A binder for this site has to cover exposed, largely aliphatic helical surface while accommodating the acidic side chains around it. The target is a carrier domain-containing protein from Alteromonadaceae, possibly a single domain of it.

Target sequence: MSMRETLLSIIEQSFEELNDTREPGNLLSFHPEVALYGANSSLDSVDLVNLLLAIEERIEDELDISFTIANEKALSQKNSPFKTVKSLCDYLQIELAK

The starting design is a 65-residue minibinder that meets the target with two helices: QNDEEDEEERRSEEARRFVRMLIETFEEVRPRVRGIDDAEERREIIKEAVEEVRARLRRARREDQ

A model of the two together, with the target as the first chain:
């Protein structure tokens, strides 16, 4: 399995974890264009923080890598890595390949 | 052209403020949720941290004016 496929699986499982606490009629959909932030997102700020923490924990558990997603490098990006699932996955793939 | 550049800069500033809020919230939350498995308890801790960080950032903006 490629790194990108692994990261998408980690993100998907983190969405499923959030959905465990949500009503059946209000589940988050998972696909690359899902917005993580902004007017088109179903996630509020609390949801996004929770999601990103879950992803960090899975990256450490499955890949044995300690990585902080919300860091100074993310702050310096011209385009936010938190726009969509795809932009987040692109960002992680680059950062974890270093 | 200048209007598009100004709007793009405004959106970029907004995104940077959001990312800063995330960074500060993560630093408040990560040690507090470590070892806690209960989803409702974790969410409440995160909610408190988000509210505290937002209030802190609003105060900092007022003091700069």
């Amino acid at each position: 399995m490629s790194m990108r496929e692994t990261l998408l699986s980690i993100i998907e499982q983190s969405f499923e974890e959030l959905n465990d606490t949500r009503e059946p009629g209000n589940l988050l959909s998972f696909h690359p264009e899902v917005a993580l932030y902004g007017a088109n997102s179903s996630l509020d700020s609390v949801d996004l923080v929770n999601l990103l923490l879950a992803i960090e924990e899975r990256i450490e558990d499955e890949l044995d890598i300690s990585f902080t997603i919300a860091n100074e490098k993310a702050l310096s990006q011209k385009n936010s890595p938190f726009k969509t699932v795809k932009s987040l996955c692109d960002y992680l793939q680059i950062e974890l390949a270093k | 052209q200048n209007d598009e550049e100004d709007e793009e800069e405004r959106r970029s500033e907004e995104a940077r403020r959001f990312v800063r809020m995330l960074i500060e919230t993560f630093e408040e939350v990560r040690p507090r949720v470590r070892g806690i498995d209960d989803a409702e308890e974790r969410r409440e801790i995160i909610k408190e941290a988000v509210e505290e960080v937002r209030a802190r950032l609003r105060r900092a903006r007022r003091e700069d004016q």

All structures and binding effects here are computed predictions, not experimental measurements. Residues belong to the binder unless assigned to the target.

The first mutant, E14K/R16M/R30A, is predicted to bind worse than the start. In helix 1, position 14 makes no steady contact either way, and Met16 rests on target Leu75 as arginine did. Ala30 loses the salt bridge to target Glu56 and only grazes target Leu53, which probably explains the decline.

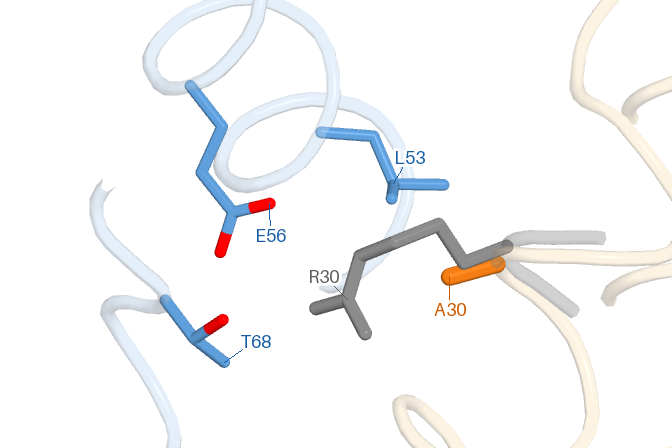
R30A near target Leu53, Glu56 and Thr68, with the old side chain gray, the new one orange and target residues blue. The close-ups each come from a single predicted structure, whose polar contacts are dashed; only those that persist from model to model count as bonds in the text.

With E8D/R42W/V50L, predicted affinity decreases. In helix 2, Trp42 trades a salt bridge with target Glu57 for packing on target Leu53. The larger Leu50 reaches target Ser45 as well as Val46, while Lys47 loses its contact with the latter. Position 8 stays outside the interface. The starting design is retained.

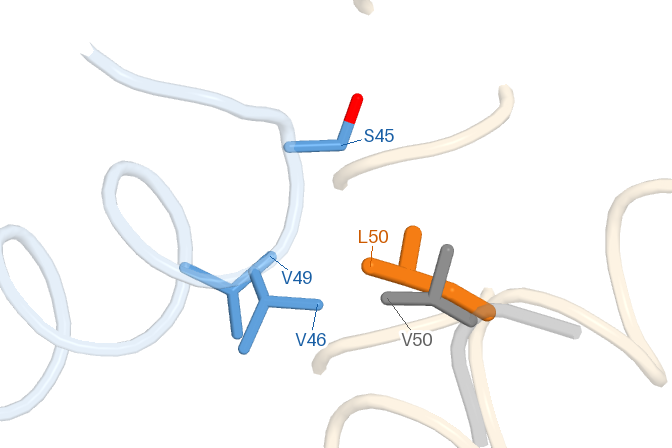
V50L beside target Ser45, Val46 and Val49.

F18H/V29S/R62E is predicted to bind better and becomes the best design so far. In helix 1, His18 keeps phenylalanine's contact with target Tyr37 but gives up target Leu48. Ser29 remains marginal, and position 62 makes no steady contact. Leu22 gains target Tyr37 and Ser45, and Ile23 gains target Glu72, while Arg16 and Val19 lose packing. A smaller, polar ring may suit the neighboring tyrosine, but no mutation is isolated.

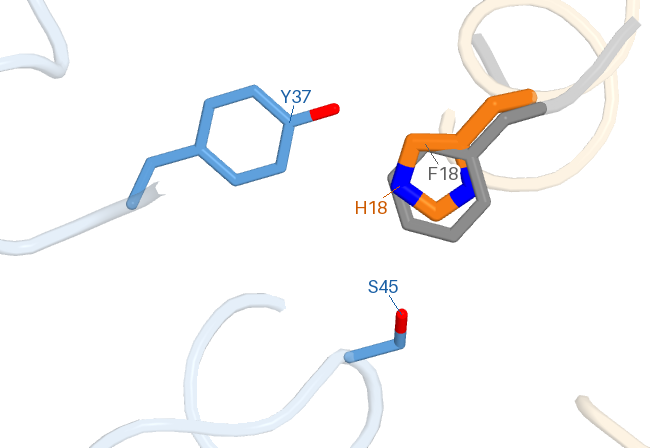
F18H near target Tyr37 and Ser45, with the old binder laid onto the new pose.

On this new background, L22M/F26L/R34D is predicted to be harmful. The binder adopts a different pose: Met22 moves from the region of target Tyr37 and Leu48 to target Val49, Leu52 and Leu53, and Leu26 lies against target Phe67 and Ala70. In the loop, Asp34 loses arginine's salt bridges to target Glu60 and Asp61, which plausibly repel it.

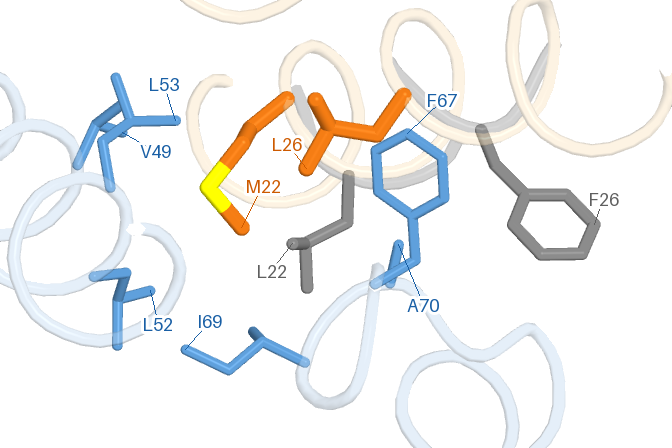
L22M and F26L near target Val49, Leu52, Leu53, Phe67 and Ala70, with the old binder laid onto the new pose.

Predicted affinity decreases sharply for V19I/S29N/R54K, which cannot be placed reliably on the target. Beforehand, Val19 sits against target Leu75, while Ser29 and Arg54 make only glancing contacts. These contacts do not explain so large an effect from conservative substitutions.

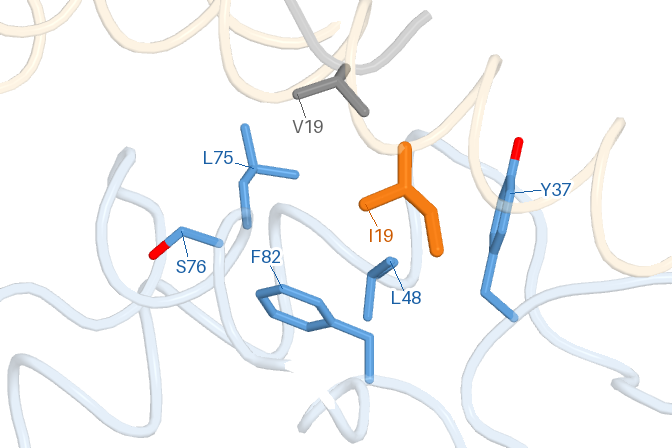
V19I among target Tyr37, Leu48, Leu75 and Phe82.

I23L/V33L/K47N is also predicted to bind far worse, with no dependable pose. Ile23 originally fits against target Asn71, Glu72 and Leu75, whereas Val33 and Lys47 only brush the surface. Moving the side-chain branch at position 23 may spoil that fit.

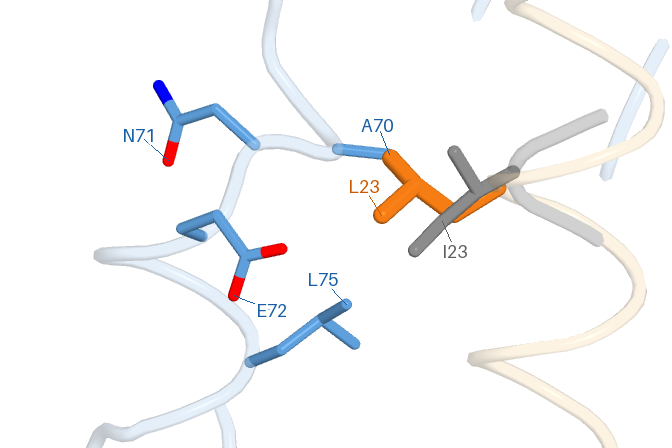
I23L beside target Ala70, Asn71, Glu72 and Leu75.

V19R/F26L/R42L is predicted to be very harmful. In a different pose, Arg19 leaves target Leu75 to pair with target Glu17 and Glu57, while Leu42 abandons target Glu57 for target Tyr37 and Leu48. Leu26 touches only target Val49. Exchanging charged and nonpolar positions apparently changes which patch each helix prefers.

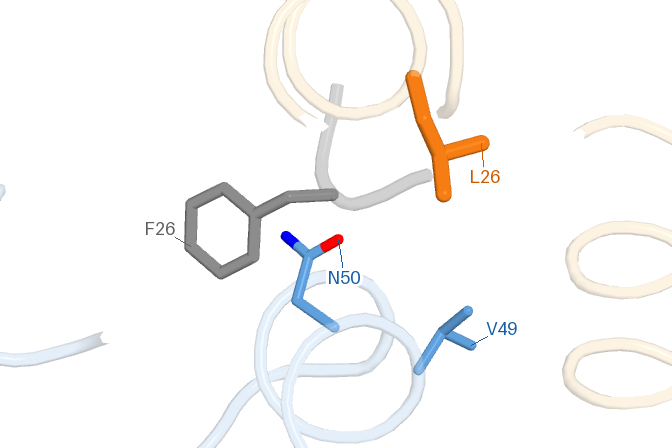
F26L near target Val49 and Asn50, with the old binder laid onto the new pose.

For E14A/G35A/E40D, predicted affinity decreases steeply, and no reliable pose emerges. Before mutation, Glu14 has no steady partner, the backbone of loop residue Gly35 hydrogen-bonds to target Glu57, and Glu40 rests on target Thr21. Alanine may restrict the loop, or the shorter aspartate may lack reach.

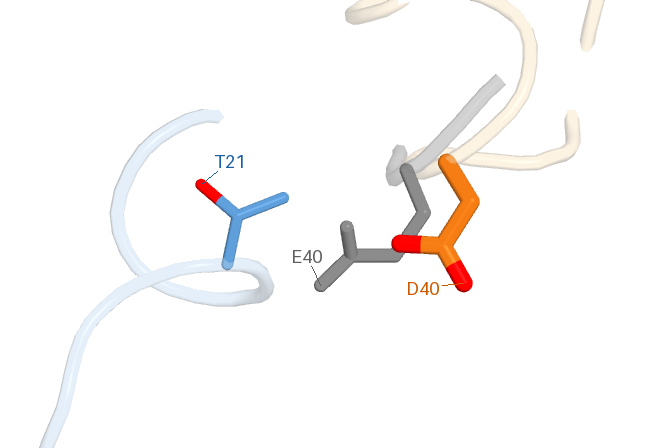
E40D near target Thr21, with the mutant laid onto the earlier pose.

I23M/R30I/R42V is predicted to bind much worse, and its placement is uncertain. It alters the side chain facing target Asn71, Glu72 and Leu75 and removes the arginines paired with target Glu56 and Glu57. Nonpolar replacements cannot balance those charges, a likely contributor.

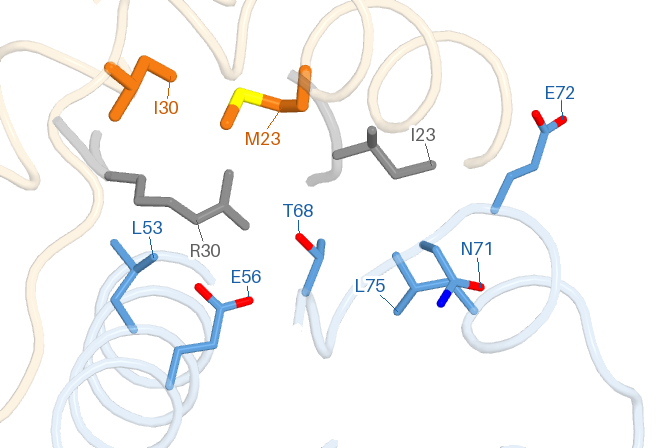
I23M and R30I near target Leu53, Glu56, Asn71, Glu72 and Leu75, with the mutant laid onto the earlier pose.

V19T/R30N/R42T is likewise predicted to be very harmful and yields no trustworthy pose. The same arginines become neutral polar residues, suggesting that polarity cannot replace their charge and length. However, Thr19 also puts a hydroxyl where valine meets target Leu75.

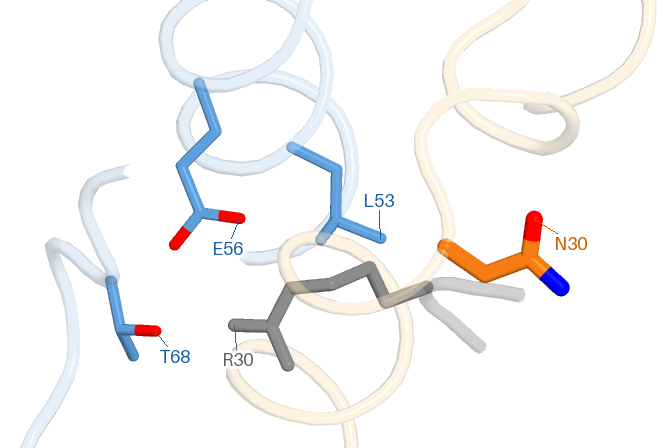
R30N near target Leu53, Glu56 and Thr68, with the mutant laid onto the earlier pose.

With R16K/T25A/F26T, predicted affinity increases, making this the best design so far. Lys16 picks up target Leu75, and Ala25 keeps target Val49. Thr26 retains target Leu52 and Leu53 and exchanges target Glu56 and Ala70 for Val49. Val19 and Leu22 now reach target Phe82, and Ile23 reaches target Ala70, although Leu22 leaves target Tyr37 and Ser45. Together, the smaller side chains may let helix 1 settle more favorably.

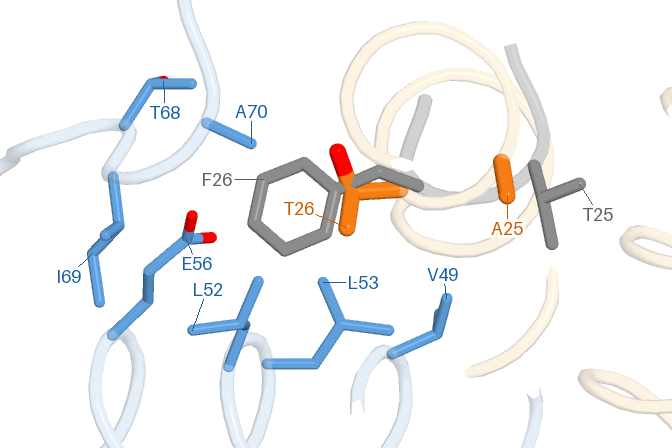
F26T and T25A near target Val49, Leu52, Leu53, Glu56 and Ala70.

Built on that design, R20L/V33A/R54E is predicted to bind far worse. Leu20 packs against target Leu75, which arginine only grazed, but the pose shifts: Val19 loses that leucine, and Leu22 loses target Leu48 and Phe82. Ala33 falls out of contact. Glu54 still hydrogen-bonds to target Ser45, though its negative charge may be unwelcome on this acidic surface.

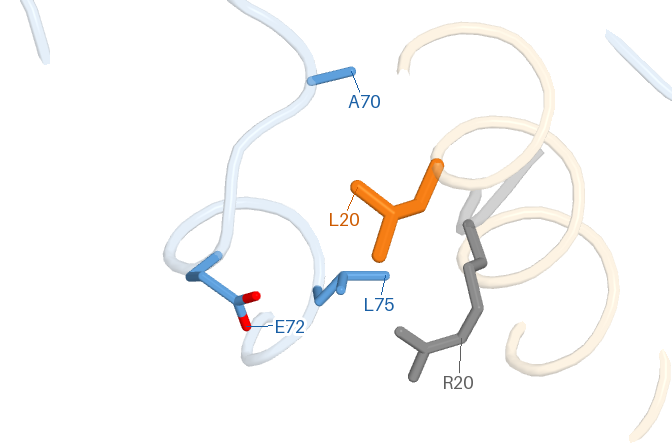
R20L beside target Ala70, Glu72 and Leu75.

E14A/E51D/R61L is predicted to be harmless but offers no clear gain and is not carried forward. Ala14 loses a hydrogen bond to target Tyr37, while Arg20 gains a salt bridge to target Glu72. Positions 51 and 61 remain outside the interface. The hydrogen bond appears dispensable or compensated.

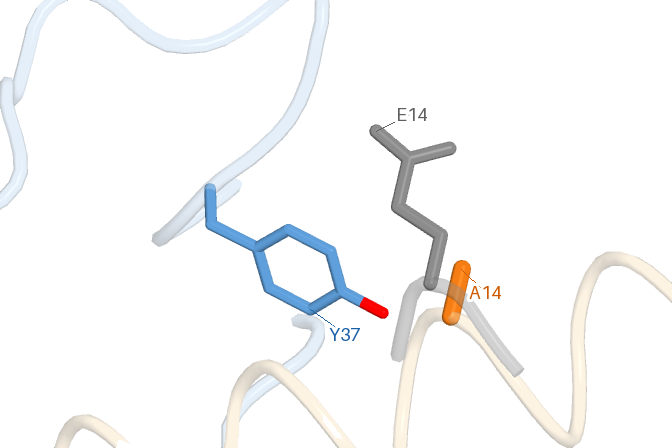
E14A beside target Tyr37.

Predicted affinity decreases greatly with D6S/V33A/E52V. Positions 6 and 52 have no steady partners, and Ala33 loses only light contact with target Leu53 and Glu57. Yet the pose shifts, costing Leu22, Ala25 and Thr26 some packing. The mutated residues' own contacts do not account for this.

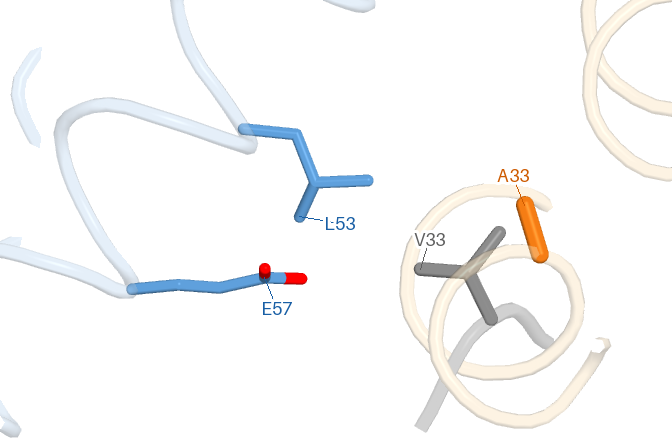
V33A near target Leu53 and Glu57.

H18W/L22M/R42H is predicted to bind much worse. In a shifted pose, Trp18 leaves target Tyr37, and Met22 moves from target Leu48 and Phe82 to target Leu53 and Ala54. His42 hydrogen-bonds to target Ser45 instead of pairing with target Glu57. Added bulk and lost charge could both contribute.

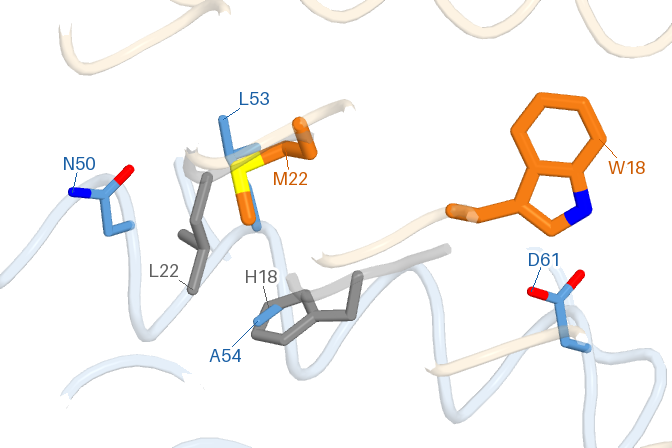
L22M and H18W near target Asn50, Leu53, Ala54 and Asp61, with the old binder laid onto the new pose.

A15K/E27T/R42M is predicted to be strongly harmful. The binder docks differently, with Lys15 losing alanine's slight contact with target Tyr37 and Thr27 hydrogen-bonding to target Asn50. Like Leu42 earlier, Met42 leaves target Glu57 for target Tyr37 and Leu48, suggesting that arginine helps orient the binder.

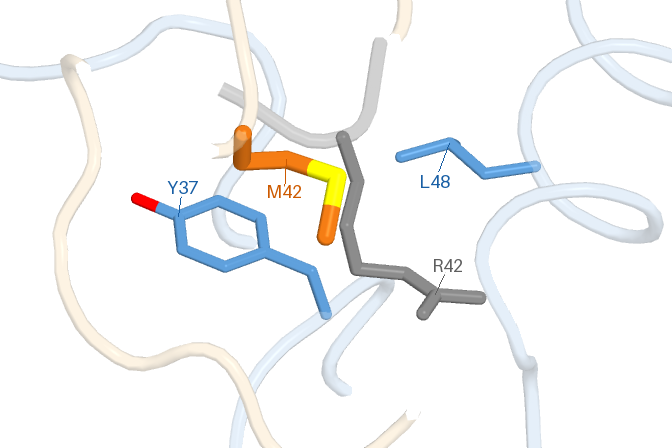
R42M near target Tyr37 and Leu48, with the old binder laid onto the new pose.

For S12I/K16R/T26M, predicted affinity decreases sharply. Ile12 and Arg16 merely skim the target. As the pose shifts, Met26 keeps only target Leu53, Leu22 loses target Phe82, and Ala25 loses target Val49. Methionine may fit less snugly than compact threonine, although size alone is a poor explanation, since earlier designs accommodate phenylalanine.

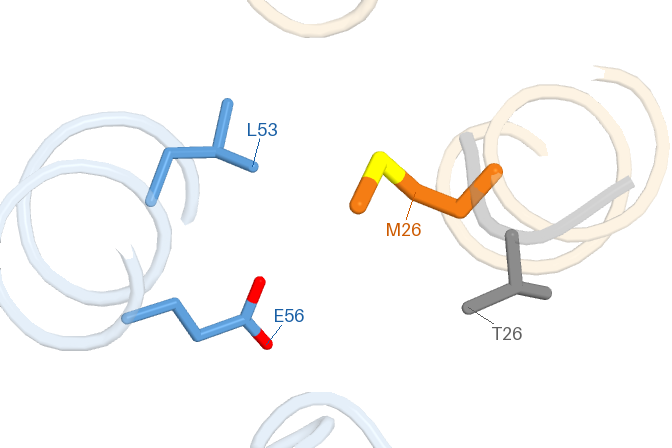
T26M near target Leu53 and Glu56, with the old binder laid onto the new pose.

The best design overall combines R16K, F18H, T25A, F26T, V29S and R62E. Its interface is modelled with confidence, and it is predicted to bind far better than the start.

Final sequence: QNDEEDEEERRSEEAKRHVRMLIEATEESRPRVRGIDDAEERREIIKEAVEEVRARLRRAREEDQ

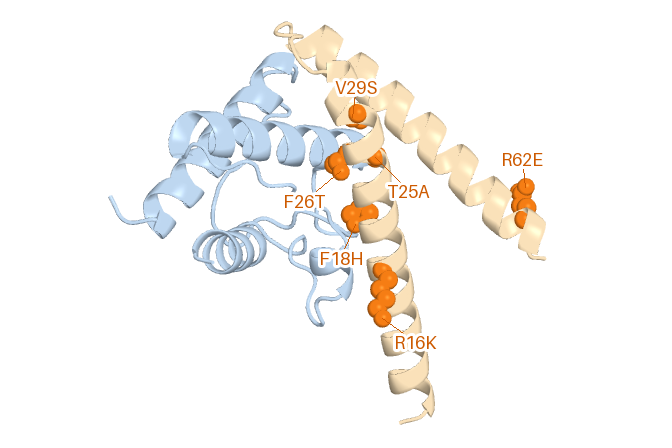
The final complex, with the target pale blue, the binder pale orange and side chains that differ from the start as orange spheres.

Because mutations come in groups, preferences at single positions are inferences. On helix 1, the predictions favor histidine at 18 against target Tyr37, lysine at 16 on target Leu75, and aliphatic Val19, Leu22 and Ile23 over target Leu48, Ala70, Leu75 and Phe82. Compact Ala25 and Thr26 cover the patch of target Val49, Leu52 and Leu53. On helix 2, nonpolar Ile46 and Val50 cover target Val46 and Val49, and Arg54 hydrogen-bonds to target Ser45.

At the acidic rim, the predictions favor long, positive side chains: Arg30 for target Glu56, Arg42 for target Glu57, and Arg43 for target Asp44 and Asp47, though Arg43 and Ile46 are never varied. They disfavor combinations that remove Arg30 or Arg42, replace Val19, Leu22 or Ile23, or disturb Val33 and the adjoining loop.